User: What is the target, and where does the binder sit?

Expert: The target is the growth inhibitor PemK from Sphingomonas, possibly just one domain of it. An antibody Fv covers a site made of loops and neighboring strands. All structures and binding effects here come from prediction, with no laboratory measurement behind them.

User: Here is the target: MTDFRPGALARVPFPYVDKNRLSHRPAVVVAVVPDGPEGPLLWVLMVTSAENPRWPGDIDVIDNHAAVGLPAPSLIRTAKIATVAARDAEWRGDIGPDLWAAVCERLGRHAQAWQSA

And the starting Fv: VH: EVQLQESGPSLVKPSQTLSLTCSVTGDASIIKFLSWIRKFPGNKLEYMGYIGKDGSTYYHPSLKSRISITRDTSKNQHYLQLSSVTTEDTATYYCANLSLDYWGEGTLVTVSA VL: DIVLTQSPATLSVTPGDSVSLSCRASQSIDDDLHWYQQKSHESPRLLIKYAFELESGIPSRFSGSGSGTDFTLSINSVETEDFGMYFCQQSYTLPFTFGGGTKLEIK

Structure prediction before any mutation:
């Protein structure tokens, strides 16, 4: 059973470019696409350590990381989107309304070119 | 490139407060979170907690009533205070970053009457 | 807290031998397991992060494997500089915890 909704935090497979191996990383679900060839697909934003250099659009998860299911201070990297199969993801929590609102605002900025058409 | 160096007294009496400093030199921007770890006699390692650049902290639950981690941003220094120490707090104390890939040299603190 | 159990406590080997060190977690920690070396009078040195990612500057004779609860650090053809303590550490949940260590010693 998948409990995925936009705003869910999950651990998802992510290919390791320099190692050619799959690692599991935290990610925020932003959409559930039900029509995938082997079941639902998730559009996800990758989550990384707060120690990493910041990218434009990163959202801090510093004080509330444990409450949303993250073991350490983290960044929601809104510029780093991926598609994964829901069957390959494991639910870990929910980022909550404040972080979700911040995600939505950042995604709107990334999509401005679509809106100007 | 960054260097971490612990300093402070090597001997502390029971019931006193253990106070240590971690100095960060070189590219201090690499150290966004500063952790304290201690290694007991017998090679047991314990993660004690961290402080972030924004002042946010985490403390190990067993230490929560006795531990304080603080920082001075103008000096690139971080501080550990552990109150009400006993001989069971004898250990080598290390500072490190959050990911534990940069470590200080460690400083032995003995708690003895 | 997540308990990491390392075995064996001590490995006595001759340089050139290949060895495997075990770390077992009390619950699944996915691949959030890291390996450290600590030689006498030195600080811990990160060898492997996330079960299998070799840290920059670490010789390729070191490798890691496993996921979930069972993890292995392997050293192909041990060199004299490899003797010392090895610790595993989990970053799956706070507090981060360490294994009790494996001592790799000559002979």
């Amino acid at each position: 059973m998948t409990d995925f909704r936009p705003g869910a935090l999950a651990r998802v497979p992510f290919p390791y470019v320099d190692k050619n191996r799959l690692s599991h990383r935290p990610a925020v679900v932003v959409a559930v696409v039900p029509d995938g060839p082997e079941g639902p697909l998730l559009w996800v934003l990758m989550v990384t350590s707060a120690e990493n250099p910041r990218w434009p659009g990163d959202i801090d998860v510093i004080d509330n990381h444990a409450a949303v299911g993250l073991p350490a201070p983290s960044l929601i990297r809104t510029a780093k989107i991926a598609t994964v199969a829901a069957r390959d993801a494991e639910w870990r929590g929910d980022i909550g309304p404040d972080l979700w609102a911040a995600v939505c605002e950042r995604l709107g900025r990334h999509a401005q070119a679509w809106q100007s058409a | 490139e960054v260097q971490l160096q612990e300093s402070g007294p090597s001997l502390v009496k029971p019931s006193q407060t253990l106070s240590l400093t971690c100095s960060v030199t070189g590219d201090a921007s690499i150290i966004k979170f500063l952790s304290w770890i201690r290694k007991f006699p017998g090679n047991k390692l314990e993660y004690m907690g961290y402080i972030g650049k924004d002042g946010s902290t985490y403390y190990h639950p067993s230490l929560k009533s006795r531990i304080s981690i603080t920082r001075d941003t103008s000096k690139n220094q971080h501080y550990l205070q552990l109150s009400s120490v006993t001989t069971e707090d004898t250990a080598t104390y290390y500072c490190a970053n959050l990911s534990l890939d940069y470590w200080g040299e460690g400083t032995l603190v003995t708690v003895s009457a | 807290d997540i308990v990491l159990t390392q075995s064996p406590a001590t490995l006595s080997v001759t340089p050139g031998d290949s060895v495997s060190l075990s770390c077992r977690a009390s619950q699944s920690i996915d691949d959030d397991l890291h390996w450290y070396q600590q030689k006498s009078h030195e600080s811990p040195r990160l060898l492997i992060k996330y079960a299998f990612e070799l840290e920059s500057g670490i010789p390729s004779r070191f490798s890691g494997s496993g996921s979930g609860t069972d993890f292995t650090l392997s050293i192909n053809s041990v060199e004299t500089e490899d003797f010392g303590m090895y610790f595993c550490q989990q970053s799956y949940t706070l507090p981060f915890t360490f294994g009790g260590g494996t001592k790799l010693e000559i002979k």

How do they meet?

Expert: H: and L: mark the heavy and light chains, each numbered sequentially, and target residues have no prefix. The heavy chain surrounds E51 and P73 and reaches H65. The light chain faces a largely basic surface including R11, H24, R25 and R92. Each variant is built on the best design so far and compared with it.

User: What does H:S99N do?

Expert: H:S99, in CDR-H3, hydrogen-bonds to E51 through side chain and backbone. The variant ranks about the same and is not kept. Asparagine retains the backbone bond but turns its side chain to S49 and N52, apparently an even trade.

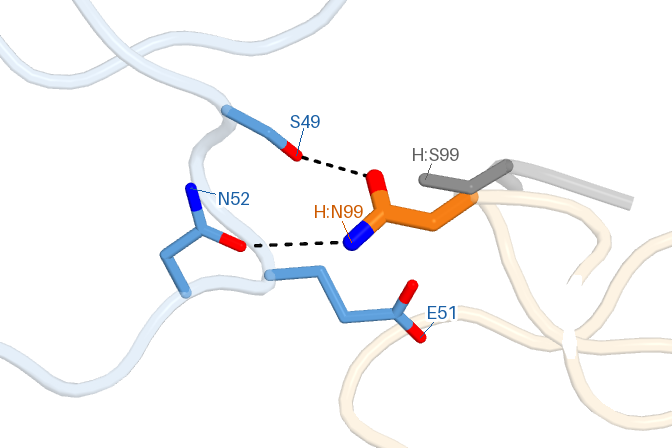
H:S99N beside S49, E51 and N52, with the old side chain gray, the new one orange and target residues blue. In every panel, a dashed line is a polar contact in that particular model; the text goes by what most predictions agree on, which may be fewer bonds.

User: H:F33, in CDR-H1, rests against A50 and P73. What about H:F33W?

Expert: It is predicted to bind far worse, and no reliable complex emerges. The larger ring may not fit against these loops.

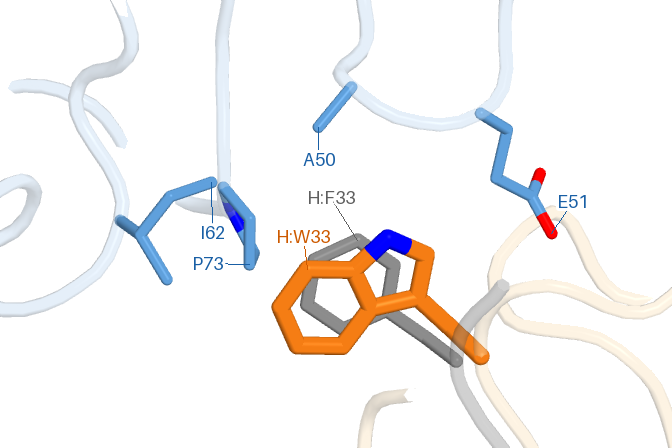
H:F33W with A50, E51, I62 and P73.

User: And H:F33V, at that same contact?

Expert: The calculation strongly disfavors it and cannot place the antibody with confidence. Valine is hydrophobic but probably too short to span A50 and P73.

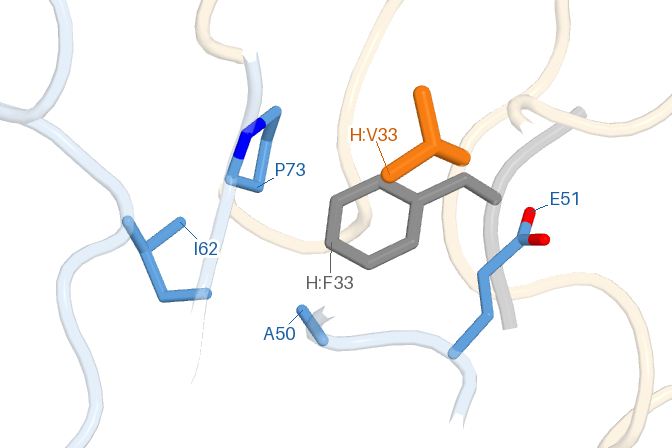
H:F33V with A50, E51, I62 and P73.

User: What about H:D54R/H:L98E/L:Y92F/L:F96V?

Expert: H:D54 lies near the like-charged D63, and H:L98 nestles against E51 and P73, its backbone bonding to E51. L:Y92 lies against R92 and hydrogen-bonds to it, while L:F96 grazes P71 and A72. The variant ranks far lower, with an uncertain binding mode. Glutamate beside E51 could be repulsive, but the edits cannot be judged separately.

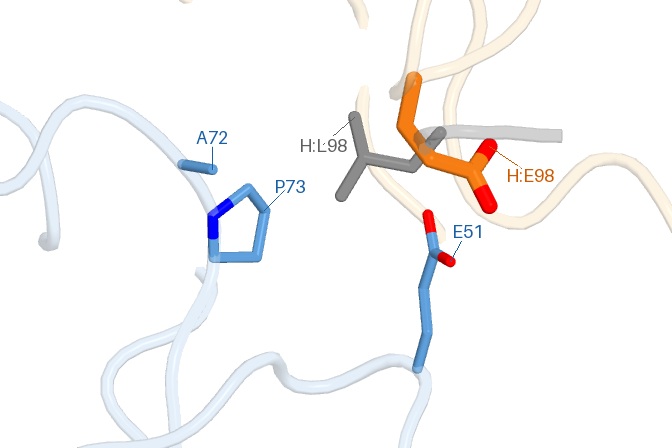
H:L98E with E51, A72 and P73.

User: L:D30, in CDR-L1, forms salt bridges with R11 and R92 but sits near E90. How does L:D30F fare?

Expert: Predicted binding is essentially unchanged, so aspartate stays. The ring lies against R11, H24 and E90. That packing, plus relief from E90's charge, may just offset the lost salt bridges.

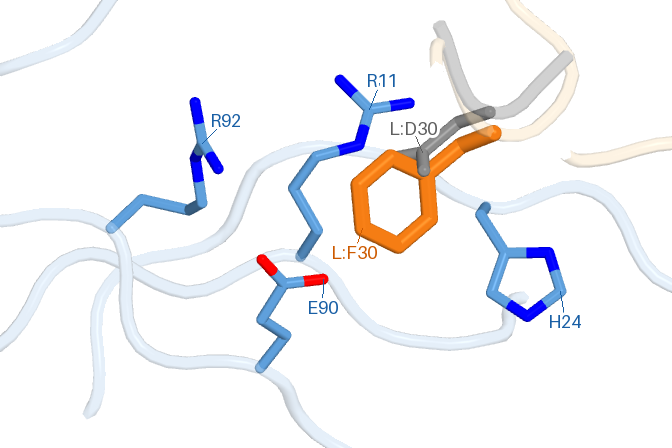
L:D30F among R11, H24, E90 and R92.

User: And H:L98R/L:D30H/L:Y50D/L:L94I?

Expert: H:L98 contacts E51 and P73, L:D30 pairs with R11 and R92, L:Y50 leans on R25, and L:L94 brushes H65 and P71. The combination is heavily disfavored by the calculation and yields no dependable structure. Both charged replacements of H:L98 accompany large drops, hinting that its nonpolar packing matters, though neither is tested alone.

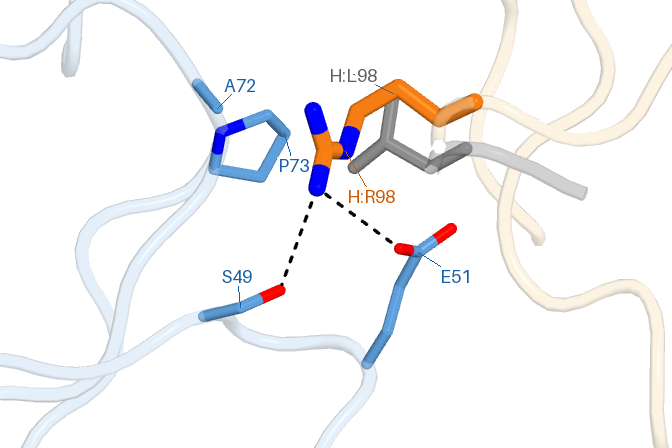
H:L98R with S49, E51, A72 and P73.

User: What does H:F33D do to the contact with A50 and P73?

Expert: This variant ranks far lower, without a trustworthy placement. Aspartate would put a charge against nonpolar residues and near E51. Taken with tryptophan and valine, this suggests the spot needs phenylalanine's shape as well as its hydrophobicity.

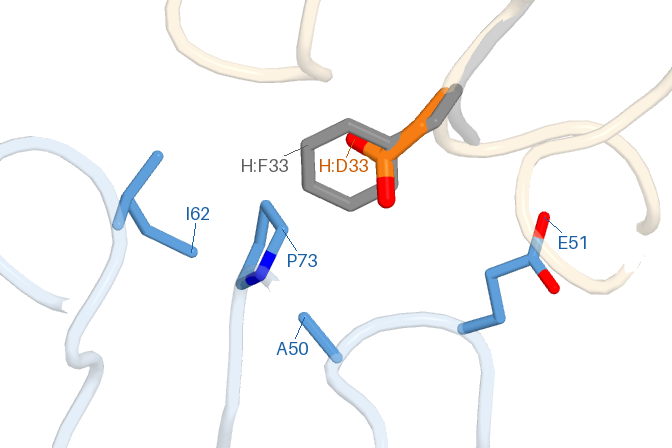
H:F33D, laid onto the earlier design's pose, with A50, E51, I62 and P73.

User: L:Y92, in CDR-L3, touches and hydrogen-bonds to R92. What about L:Y92W?

Expert: It is predicted to bind better and becomes the best design so far. Tryptophan gives up the hydrogen bond but lies against both R11 and R92, probably because a broad aromatic face suits arginine side chains. Nearby, L:D30 loses its salt bridge to R92 and gains contact with H24.

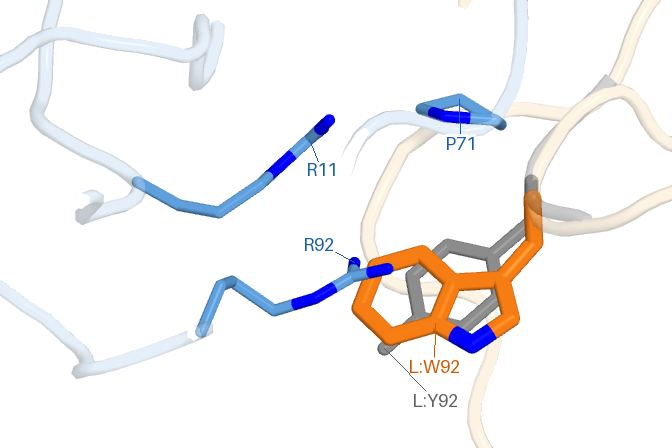
L:Y92W with R11, P71 and R92.

User: What happens with L:D30M?

Expert: L:D30 now pairs with R11 and touches H24, still close to E90. The calculation favors the edit, which is carried forward. Methionine fits against R11 and H24 with no charge to oppose E90. Phenylalanine also removed that charge without a gain, so flexibility or the new neighbor L:W92 may matter.

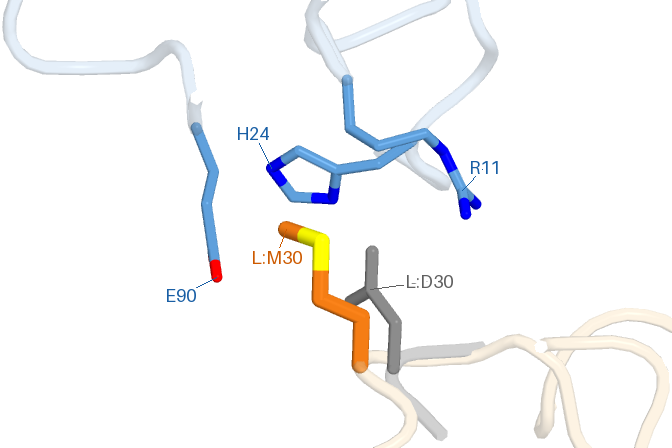
L:D30M with R11, H24 and E90.

User: How about L:M30E/L:D31Q/L:F52T/L:E53W?

Expert: L:M30 contacts R11 and H24, while L:D31 forms a salt bridge with R11 and bonds to the H24 backbone. L:F52 covers R21, L22 and S23, and L:E53 touches Y16. Predicted binding is much worse, and the complex is poorly defined. Returning an acid near E90, losing a salt bridge and removing a ring could all contribute.

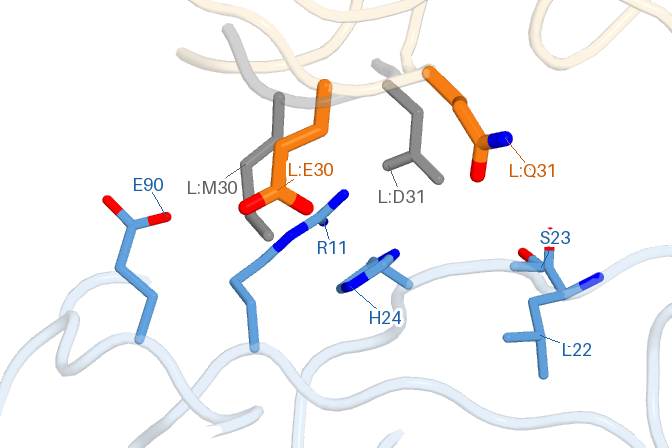
L:M30E/L:D31Q with R11, L22, S23, H24 and E90.

User: And H:Y50R/H:S56R/L:M30V/L:W92Y?

Expert: H:Y50 bonds to H65 and rests on P73, and H:S56 skims I62 and D63. L:M30 meets R11 and H24, and L:W92 lies on R92. The variant ranks far lower, with no convincing arrangement on the target. It replaces both previously favored residues and adds bulky charges, so the cause is unresolved.

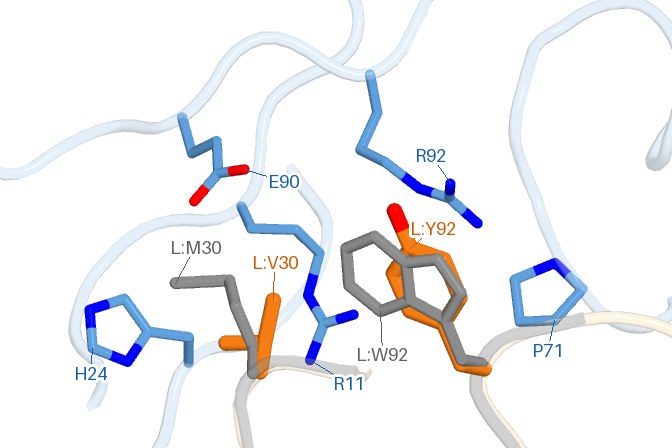
L:M30V/L:W92Y, laid onto the earlier design's pose, with R11, H24, P71, E90 and R92.

User: What about H:D101S/L:A51D/L:E53Q/L:L94P?

Expert: H:D101 and L:A51 make no lasting target contact, L:E53 touches Y16, and L:L94 touches P71. The variant ranks higher, and all its edits join the best design so far. Glutamine and proline keep the same partners, the other two still make no steady contact, and L:F96 now settles on P71. These small shifts do not clearly explain the gain.

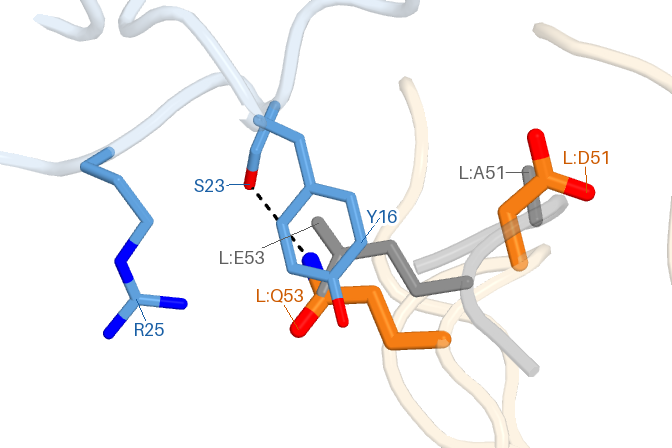
L:E53Q/L:A51D with Y16, S23 and R25.

User: H:Y50, in CDR-H2, reaches H65 and P73. What does H:Y50S do?

Expert: It is predicted to bind worse. Serine loses both contacts. It still has a hydroxyl, but presumably lacks the reach to deliver it to H65, and has no ring to cover P73.

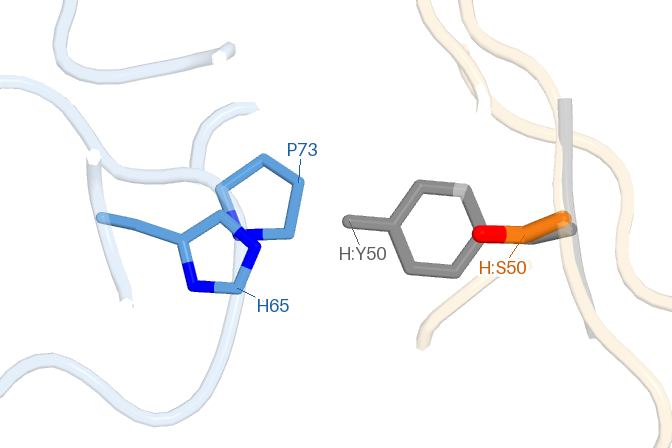
H:Y50S with H65 and P73.

User: L:D31 engages R11 and the H24 backbone. What about L:D31G?

Expert: The calculation disfavors it by a wide margin. Glycine only brushes those residues, and L:M30 trades its packing on R11 for a backbone hydrogen bond. The carboxylate likely anchors this loop, and glycine may also loosen it.

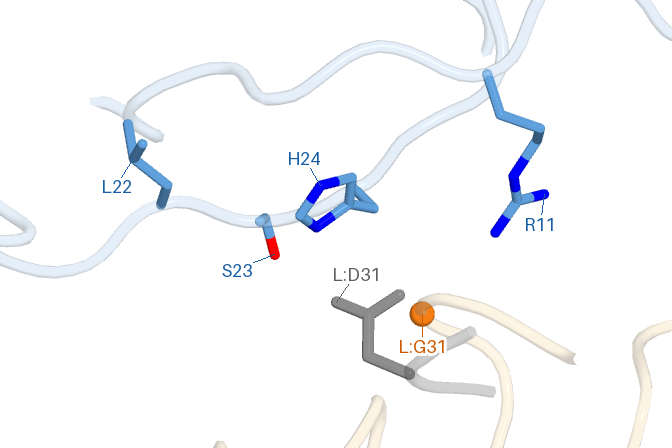
L:D31G with R11, L22, S23 and H24.

User: Its neighbor L:D32 also forms a salt bridge with R11. And L:D32Y?

Expert: That variant ranks far lower. Tyrosine lies against R11 and H24 and hydrogen-bonds to both, but the salt bridges from L:D31 and L:D32 are gone. The new contacts apparently cannot replace charge pairing with R11.

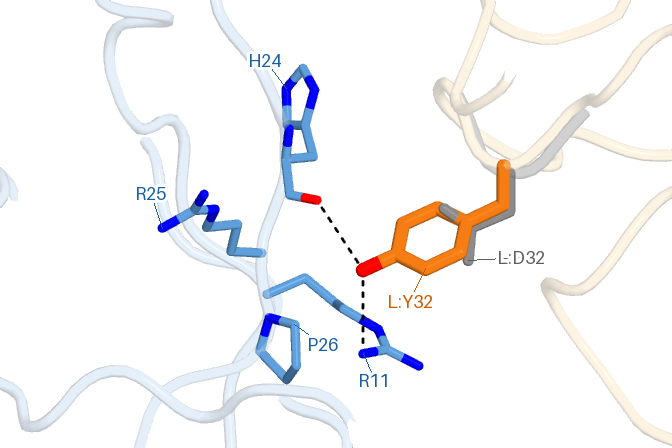
L:D32Y with R11, H24, R25 and P26.

User: L:P94 sits against P71. What does the reversal L:P94L do?

Expert: The calculation shows no real preference, so proline stays. Leucine only grazes H65 and P71, while L:F96 loses its packing on P71 and L:W92 on R11. The earlier combined gain therefore probably owes more to the other edits than to proline.

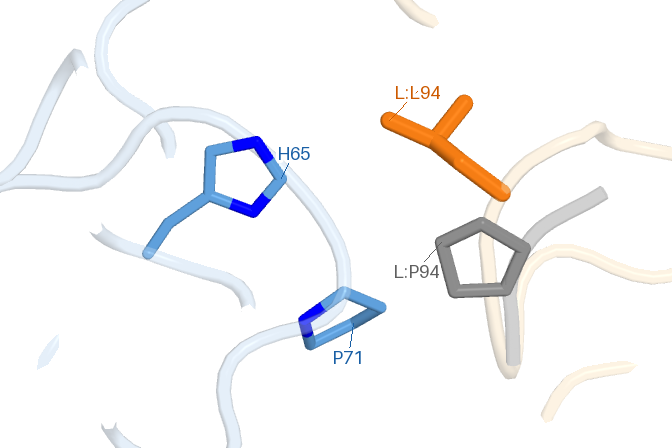
L:P94L with H65 and P71.

User: H:S56 makes only glancing contact with I62 and D63. How does H:S56N fare?

Expert: It ranks level and is not adopted. Asparagine rests against I62, but this peripheral contact seems to add little.

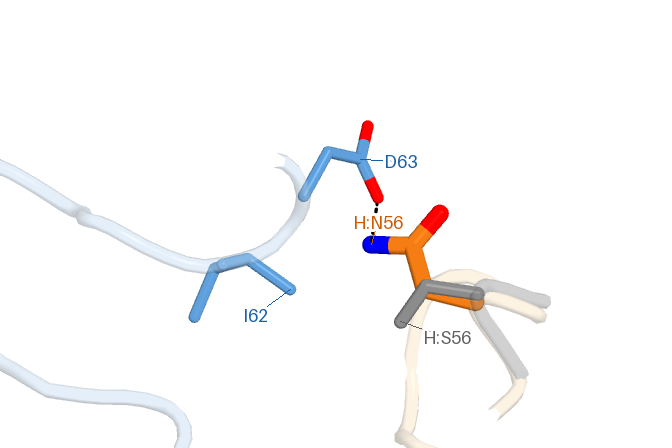
H:S56N with I62 and D63.

User: Which design is best overall?

Expert: The one carrying H:D101S/L:D30M/L:A51D/L:E53Q/L:Y92W/L:L94P. It is predicted to bind far better than the start, with a confidently modelled interface.

Its sequence is: VH: EVQLQESGPSLVKPSQTLSLTCSVTGDASIIKFLSWIRKFPGNKLEYMGYIGKDGSTYYHPSLKSRISITRDTSKNQHYLQLSSVTTEDTATYYCANLSLSYWGEGTLVTVSA VL: DIVLTQSPATLSVTPGDSVSLSCRASQSIMDDLHWYQQKSHESPRLLIKYDFQLESGIPSRFSGSGSGTDFTLSINSVETEDFGMYFCQQSWTPPFTFGGGTKLEIK

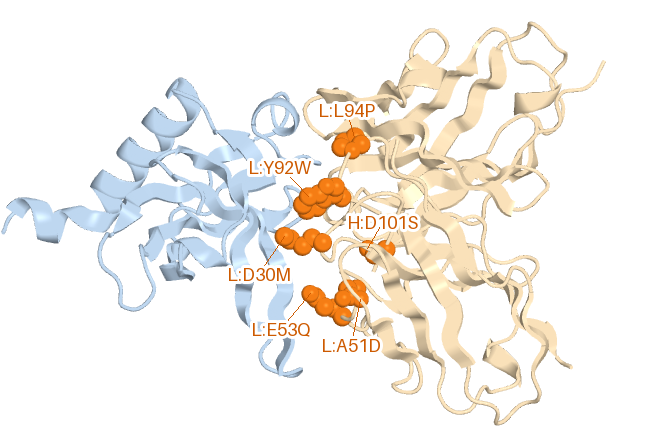
The whole final complex, with the target pale blue, the binder pale orange and side chains that differ from the start as orange spheres.

User: So what does this target want from a binder?

Expert: Around R11, the predictions favor aspartates at L:31 and L:32 for salt bridges, flanked by uncharged packing: methionine at L:30, near E90, and tryptophan at L:92, against R11 and R92. At the loops they favor phenylalanine at H:33 on A50 and P73, and tyrosine at H:50 reaching H65 and P73. H:N97, H:L98 and H:S99 hold E51 with hydrogen bonds throughout the favored designs, while L:F52 and L:Q53 cover Y16 in the final one. H:56, H:99 and L:94 tolerate the swaps tried.

The predictions argue against resizing or charging H:F33, shortening H:Y50, or giving up either aspartate facing R11, even for extra contacts. Less certainly, they also discourage a charge at H:98.